The target is a bacterial CopG family transcriptional regulator, and the starting design is an antibody Fv that sits against it using loops from both chains. Every structure and every effect on binding described here is computed, not measured.

Target sequence: MSKHEEIHEAAQRVEVPLSDYMVRLFAEELPFVDSMSRGRIYELLREHKAAGKPEITSQEELPAEIRELMDL

Starting design: VH: EVKLVESGGDLVKPGGSLKLSCAASGFTFSSYIMSWVRQTPDKRLEWVATIKRGGSKTYYPDSVKGRFTISRDNAKNTLYLQIDSLKSEDTAIYFCARHSRSSNSLYWGQGTSVTVSS VL: DIVMTQSPATLSVTPGDRVSLSCRASQTIGRSLHWYQQKSHESPRLLIKFASTLESGIPSRFSGSGSGSDFTLSINSVEPEDVGVYYCQNGYSVPFTFGGGTKLEIK

Predicted starting complex, target first:
């Protein structure tokens, strides 16, 4: 099972449910988030995509738990 | 043109204190995460502090935690580093650094020299 | 803490040589690896971000590759102005640790 380093690289070209703006925000913010919280964030992003929900395009659109874990 | 100009470096005795400043211009200072990085005489680089945009979130390595305090004044476009309980191993050139918005890669200032010597 | 190990410590080359500088992280960091160049009496300058993205204004002879824990900075034809020390930096998580540097010099 690949770890969160692949999802950090989701800033590259990915399958994450984030707009380009949000990808850049995540790349800037995730280095300050502890490893357990990062793992949970990646899990929640995978669940968002798997549920077929629309791409997240702003901080206001972030699921509440992700916002809390990133301290946004 | 982006500029970061550090000042306040000095020769100080162990146990002393010093406050470094970094004047920022050429960009919207309040929109950027800022750091201090030092270079010791052996040319090694060590990150020593980061402060987020609002000024309330700060991060330090264990080597300086409790002795170093990063702060910012967004109205004055100035970053600060208060260095207390100075030790000989704090001797270094201290650089102000701006984080890129997307990668946390660094744009570096000119540096200011701190020497801790008895 | 993520330990960044650079090799070799010093690299002596002839102008025109292709060179490769190695950086290894003590744990996987994806592509969150940045390269800086520091010339004598100057502050460091960003060369490459995210392992392989060349910073604007940096000559195209510089390139970066790698992911996970093994990274390479390449200069495809060294010029005399490339003399200096090259540092890699963990950008994956705090503390943002640096490698010990590779000094590039001309024979």

Heavy and light chain residues carry the prefixes H: and L:, while unprefixed residues belong to the target. Numbering runs sequentially along each chain and follows no antibody scheme.

In the starting model, H:I33, H:T50, H:K52, H:Y59, L:V94 and L:F96 surround target F32. CDR-H2 supplies salt bridges from H:K52 to E29, H:R53 to E28 and E29, and H:K57 to D71. In CDR-H3, H:S102 rests against R24, and H:N104 hydrogen-bonds to the backbone of A27 and E28. On the light chain, L:R31 pairs with E9, and L:Y92 lies against target H8 and R38.

What happens with K to S at position H:52, in CDR-H2?

Result: The variant is predicted to bind far more weakly, and the starting design remains the working design. Lysine forms a salt bridge with target E29 and lies against F32, and serine has neither its charge nor its reach. That is a plausible cause, but the variant cannot be placed reliably on the target, so its contacts are unknown.

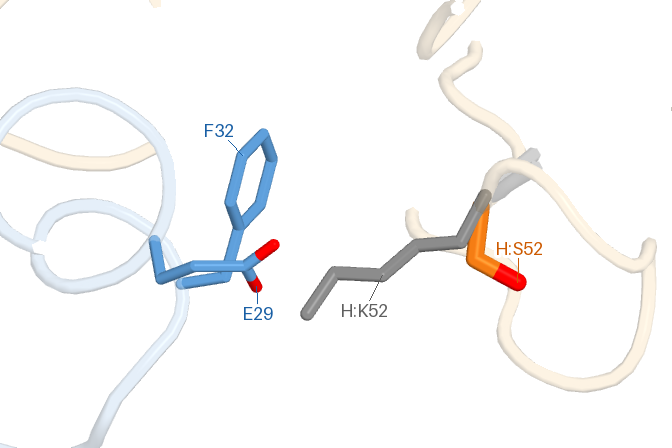
K to S at position H:52 is shown with target E29 and F32, with the old side chain gray, the new one orange and target residues blue. Here and below, any dashes link polar atoms that lie close in one sampled model; the discussion ignores those that don't recur across predictions.

What comes of pairing S to Q at position H:100 with S to T at position L:32?

Result: Together they are predicted to bind more tightly, and both enter the working design. Position H:100, in CDR-H3, only grazes target E28 before and after. In CDR-L1, serine brushes target H8 and E9, and threonine only H8. Elsewhere, H:S102 gains a backbone-to-backbone hydrogen bond with E28, while H:N104 loses its bond to A27. The benefit may come from a loop adjustment, but neither substitution can be credited alone.

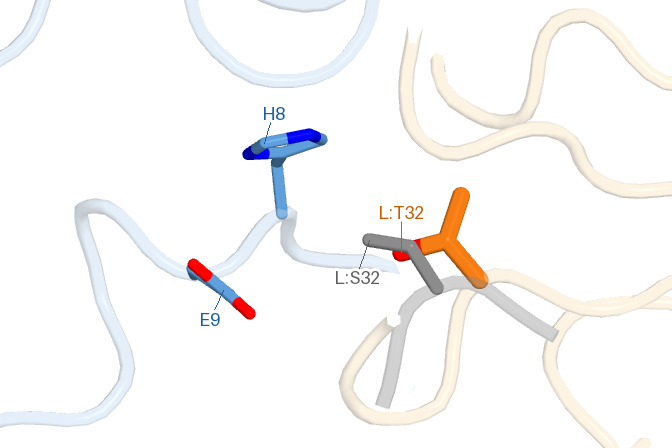
S to T at position L:32 is shown with target H8 and E9.

How does a charge reversal in CDR-H2, K to E at position H:57, fare?

Result: It is predicted to bind more weakly, so lysine stays. Glutamate still lies against target D71, but the salt bridge gives way to neighboring negative charges, which probably repel. L:T28 also gains a hydrogen bond to E5, and L:Y92 loses one that it makes to E9 in the working design.

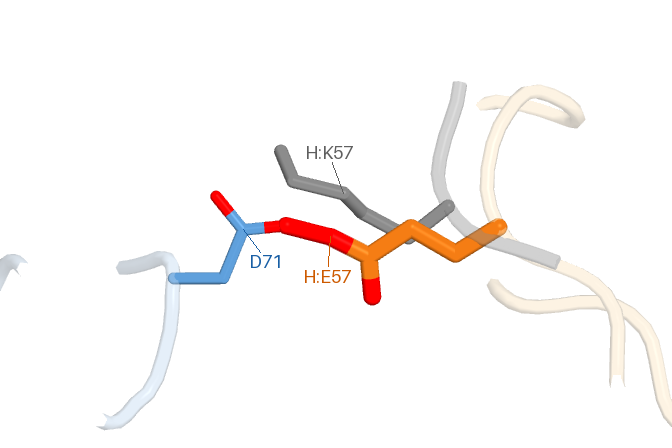
K to E at position H:57 appears beside target D71.

What about K to H at position H:57?

Result: Predicted binding is about the same, and the substitution is not kept. Histidine touches target D71 without a salt bridge. Hydrogen bonds appear from H:K52 to the M70 backbone and from H:Y59 to D71, while the one from L:Y92 to E9 disappears. The new bonds may compensate, or avoiding repulsion may matter more here than pairing charges.

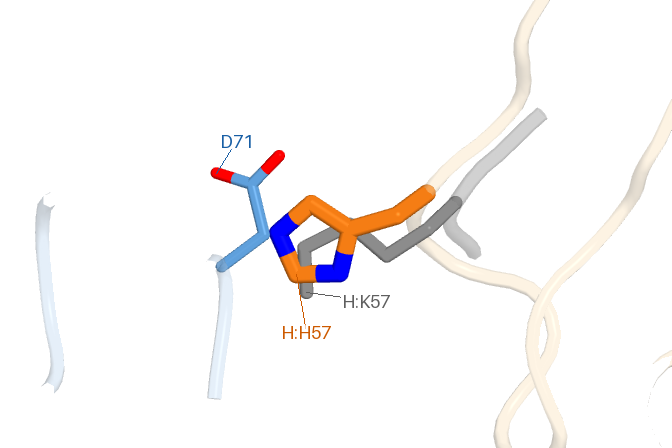
K to H at position H:57 appears beside target D71.

What does K to L at position H:52 do?

Result: This variant is predicted to bind far more weakly and is set aside. Leucine keeps the contact with target F32 but cannot pair with E29. Hydrogen bonds from H:S102 to E28 and from L:Y92 to E9 and R38 also vanish. Taken with the serine variant, this suggests that the position needs lysine's charge and that hydrophobic contact is not enough.

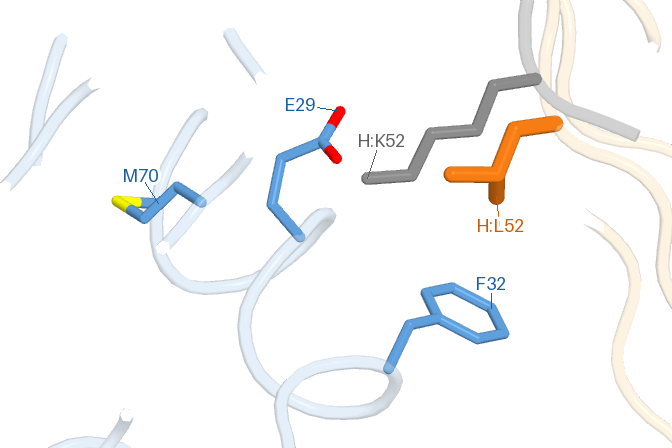
K to L at position H:52 is drawn with target E29, F32 and M70.

What follows from combining Y to G at position H:59 with S to I at position H:102?

Result: The combination is predicted to bind more weakly, and neither substitution is kept. Glycine removes the ring that lay against target F32, although H:H99 now meets that residue. Isoleucine rests on R24, and the backbone bond that serine made with E28 is gone. H:I33 and H:N104 also stop packing against E28, and L:Y92 loses its bond to E9. Either substitution, or both, could be responsible.

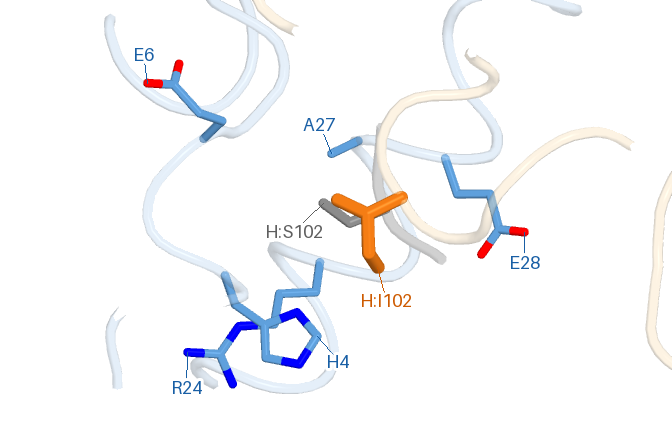
S to I at position H:102 is drawn with target H4, E6, R24, A27 and E28.

How does the design respond to K to I at position L:49, in the framework?

Result: Binding is predicted to stay much the same, and lysine is retained. Neither side chain makes lasting contact with the target. The bond from L:Y92 to E9 is lost here too, which suggests that it contributes little.

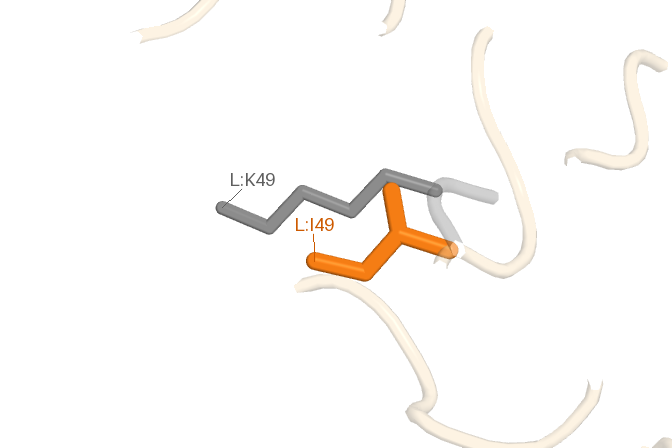
K to I at position L:49 is shown, with no target residue near enough to draw.

What is the effect of S to G at position H:102?

Result: The variant is predicted to bind more tightly and becomes the working design. Glycine still hydrogen-bonds to target E28 through its backbone, and H:N104 regains its bond to the A27 backbone. Meanwhile, H:I33 stops packing against E28, and L:Y92 loses hydrogen bonds to E9 and R38. Glycine allows backbone angles that other residues resist, so it may help CDR-H3 settle against the target.

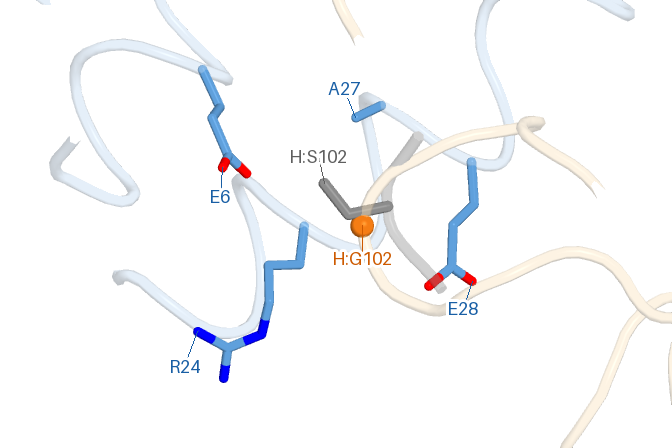
S to G at position H:102 is shown with target E6, R24, A27 and E28.

Where does R to A at position L:31, in CDR-L1, lead?

Result: Predicted binding is essentially unchanged, so arginine stays. Although it formed a salt bridge with target E9 at the start, it only skims that residue in the working design, and alanine just brushes target H8. There seems to be little left to lose.

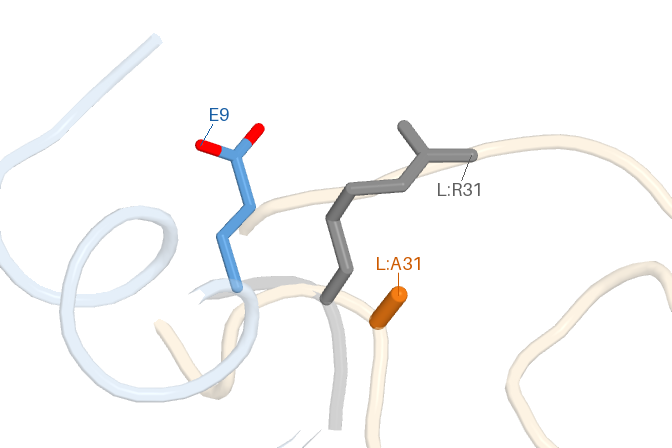
R to A at position L:31 appears with target E9.

And T to I at position L:53, in CDR-L2?

Result: The variant is expected to bind about as tightly and is not carried forward. Neither residue holds a steady contact with the target, so the added hydrophobic surface probably has nothing to cover.

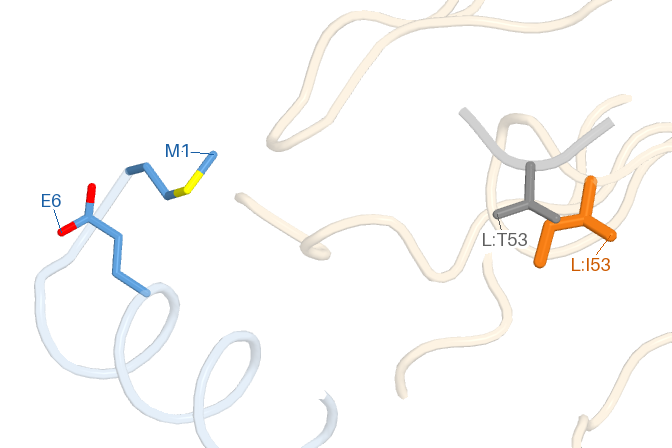
T to I at position L:53 appears with target M1 and E6.

What happens with K to N at position L:49?

Result: The prediction shows no real change in binding, and the working design stands. Asparagine, like lysine, does not engage the target. Charged, hydrophobic and neutral polar residues all appear acceptable at this framework site.

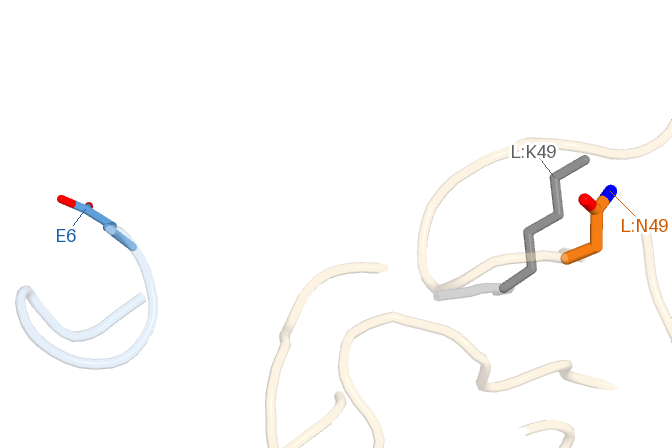
K to N at position L:49 is drawn with target E6.

How does N to S at position H:104, in CDR-H3, fare?

Result: It is predicted to bind more tightly, and serine joins the working design. Asparagine hydrogen-bonded to the backbone of target A27 and E28, whereas serine only lightly touches A27 and P31. However, the binder shifts on the target, bringing H:I33 back against E28 and giving H:R101 a salt bridge to it. The smaller side chain may permit a fit that is worth more than the bonds given up.

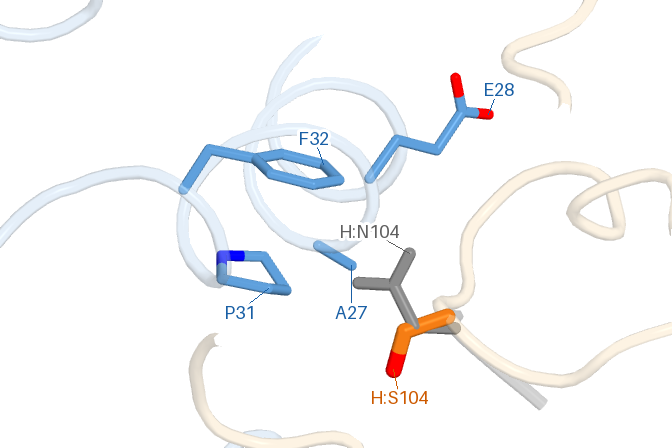
N to S at position H:104 is drawn with target A27, E28, P31 and F32.

What comes of Q to S at position H:100, which restores the starting residue?

Result: Predicted binding holds level, and glutamine stays. Both residues merely graze target E28, so glutamine seems dispensable. This hints that L:T32 mattered in the earlier pair, but the surrounding loop has changed since then, leaving the question open.

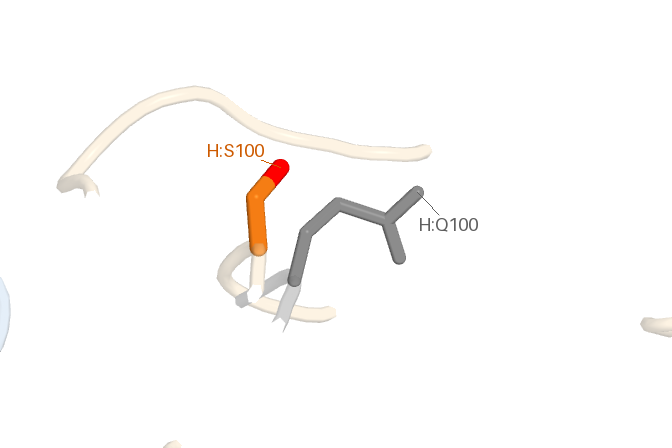
Q to S at position H:100 is shown, with no target residue close enough to include.

What about Q to R at position H:100?

Result: This variant is predicted to bind about equally well and is not adopted. Arginine could in principle pair with target E28, but its contact is as faint as glutamine's. A positive charge probably needs suitable geometry before it helps.

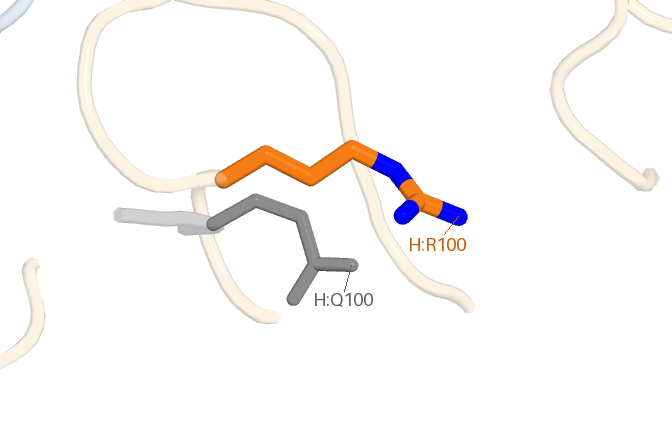
Q to R at position H:100 is shown, with no target residue in drawing range.

What does Y to F at position L:92, in CDR-L3, do?

Result: Modelled binding is about the same, and tyrosine is kept. In the working design it lies against target R38 and hydrogen-bonds to it through both backbone and side chain. Phenylalanine lacks the hydroxyl but keeps the backbone bond and the packing. It also meets E9, while L:F50 gains contact with M1. The hydroxyl appears unnecessary.

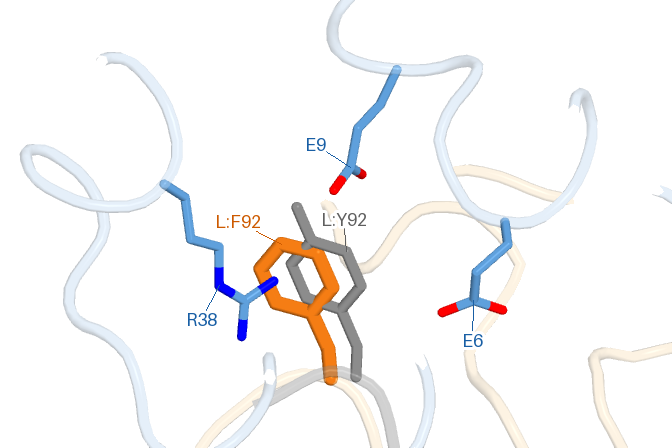
Y to F at position L:92 appears with target E6, E9 and R38.

And Y to S at position L:92?

Result: Again, predicted binding is essentially unchanged, and tyrosine remains. Serine gives up the side-chain contacts with target R38 but keeps the backbone hydrogen bond. Tyrosine, phenylalanine and serine all make that bond, which may explain the position's tolerance.

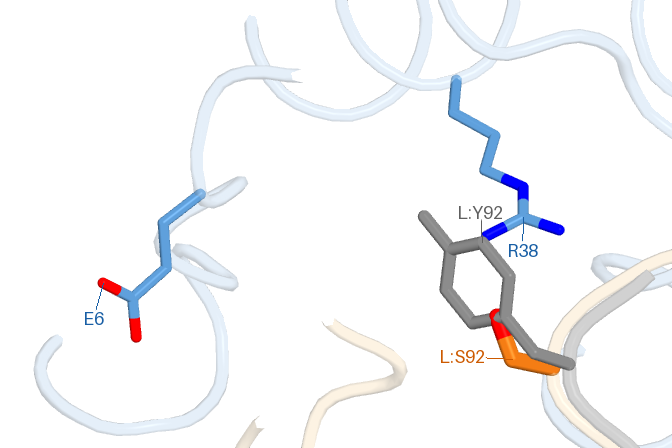
Y to S at position L:92 appears with target E6 and R38.

What is the effect of R to K at position H:101, in CDR-H3?

Result: The variant is predicted to bind about as tightly, so arginine stays. Lysine keeps the positive charge but only brushes target E28, where arginine formed a salt bridge. The contacts do not explain why that loss is tolerated, and it cautions against crediting this bridge for the gain with H:S104.

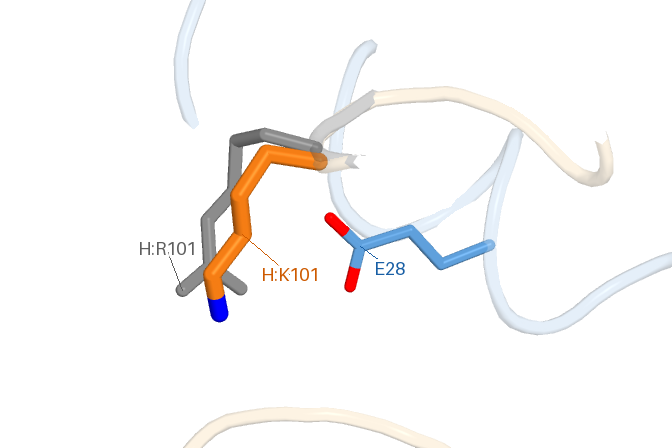
R to K at position H:101 is drawn with target E28.

The best design overall carries S to Q at position H:100, S to G at position H:102, N to S at position H:104 and S to T at position L:32. It is predicted to bind far more tightly than the starting design, and its interface is modelled with confidence.

Final design: VH: EVKLVESGGDLVKPGGSLKLSCAASGFTFSSYIMSWVRQTPDKRLEWVATIKRGGSKTYYPDSVKGRFTISRDNAKNTLYLQIDSLKSEDTAIYFCARHQRGSSSLYWGQGTSVTVSS VL: DIVMTQSPATLSVTPGDRVSLSCRASQTIGRTLHWYQQKSHESPRLLIKFASTLESGIPSRFSGSGSGSDFTLSINSVEPEDVGVYYCQNGYSVPFTFGGGTKLEIK

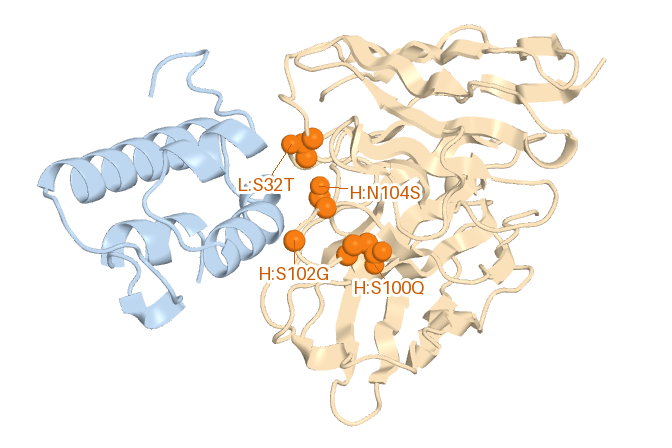
The whole final complex is shown with the target pale blue, the binder pale orange and the side chains that differ from the start as orange spheres.

The predictions favor a binder that encloses the target's helical P31 and F32 and meets the neighboring E28 and E29 with positive charge. H:I33, H:T50, H:Y59, L:V94 and L:F96 provide a largely hydrophobic and aromatic lining around F32, though none was varied alone. Lysine at H:52 is the clearest requirement, since it both touches F32 and pairs with E29. H:R53 adds salt bridges to E28 and E29, and either arginine or lysine serves at H:101.

In CDR-H3, the predictions favor small residues near A27 and E28, namely glycine at H:102 and serine at H:104. Opposite D71, in a target loop, H:57 accepts lysine or histidine. L:92 holds R38 through its backbone with either an aromatic or a small side chain, and the single substitutions tried at H:100, L:31, L:49 and L:53 make little difference.

The changes to avoid are removing the charge at H:52, placing an acid at H:57, and stripping the ring from H:59 while adding bulk at H:102. Each gives a design that is predicted to bind more weakly.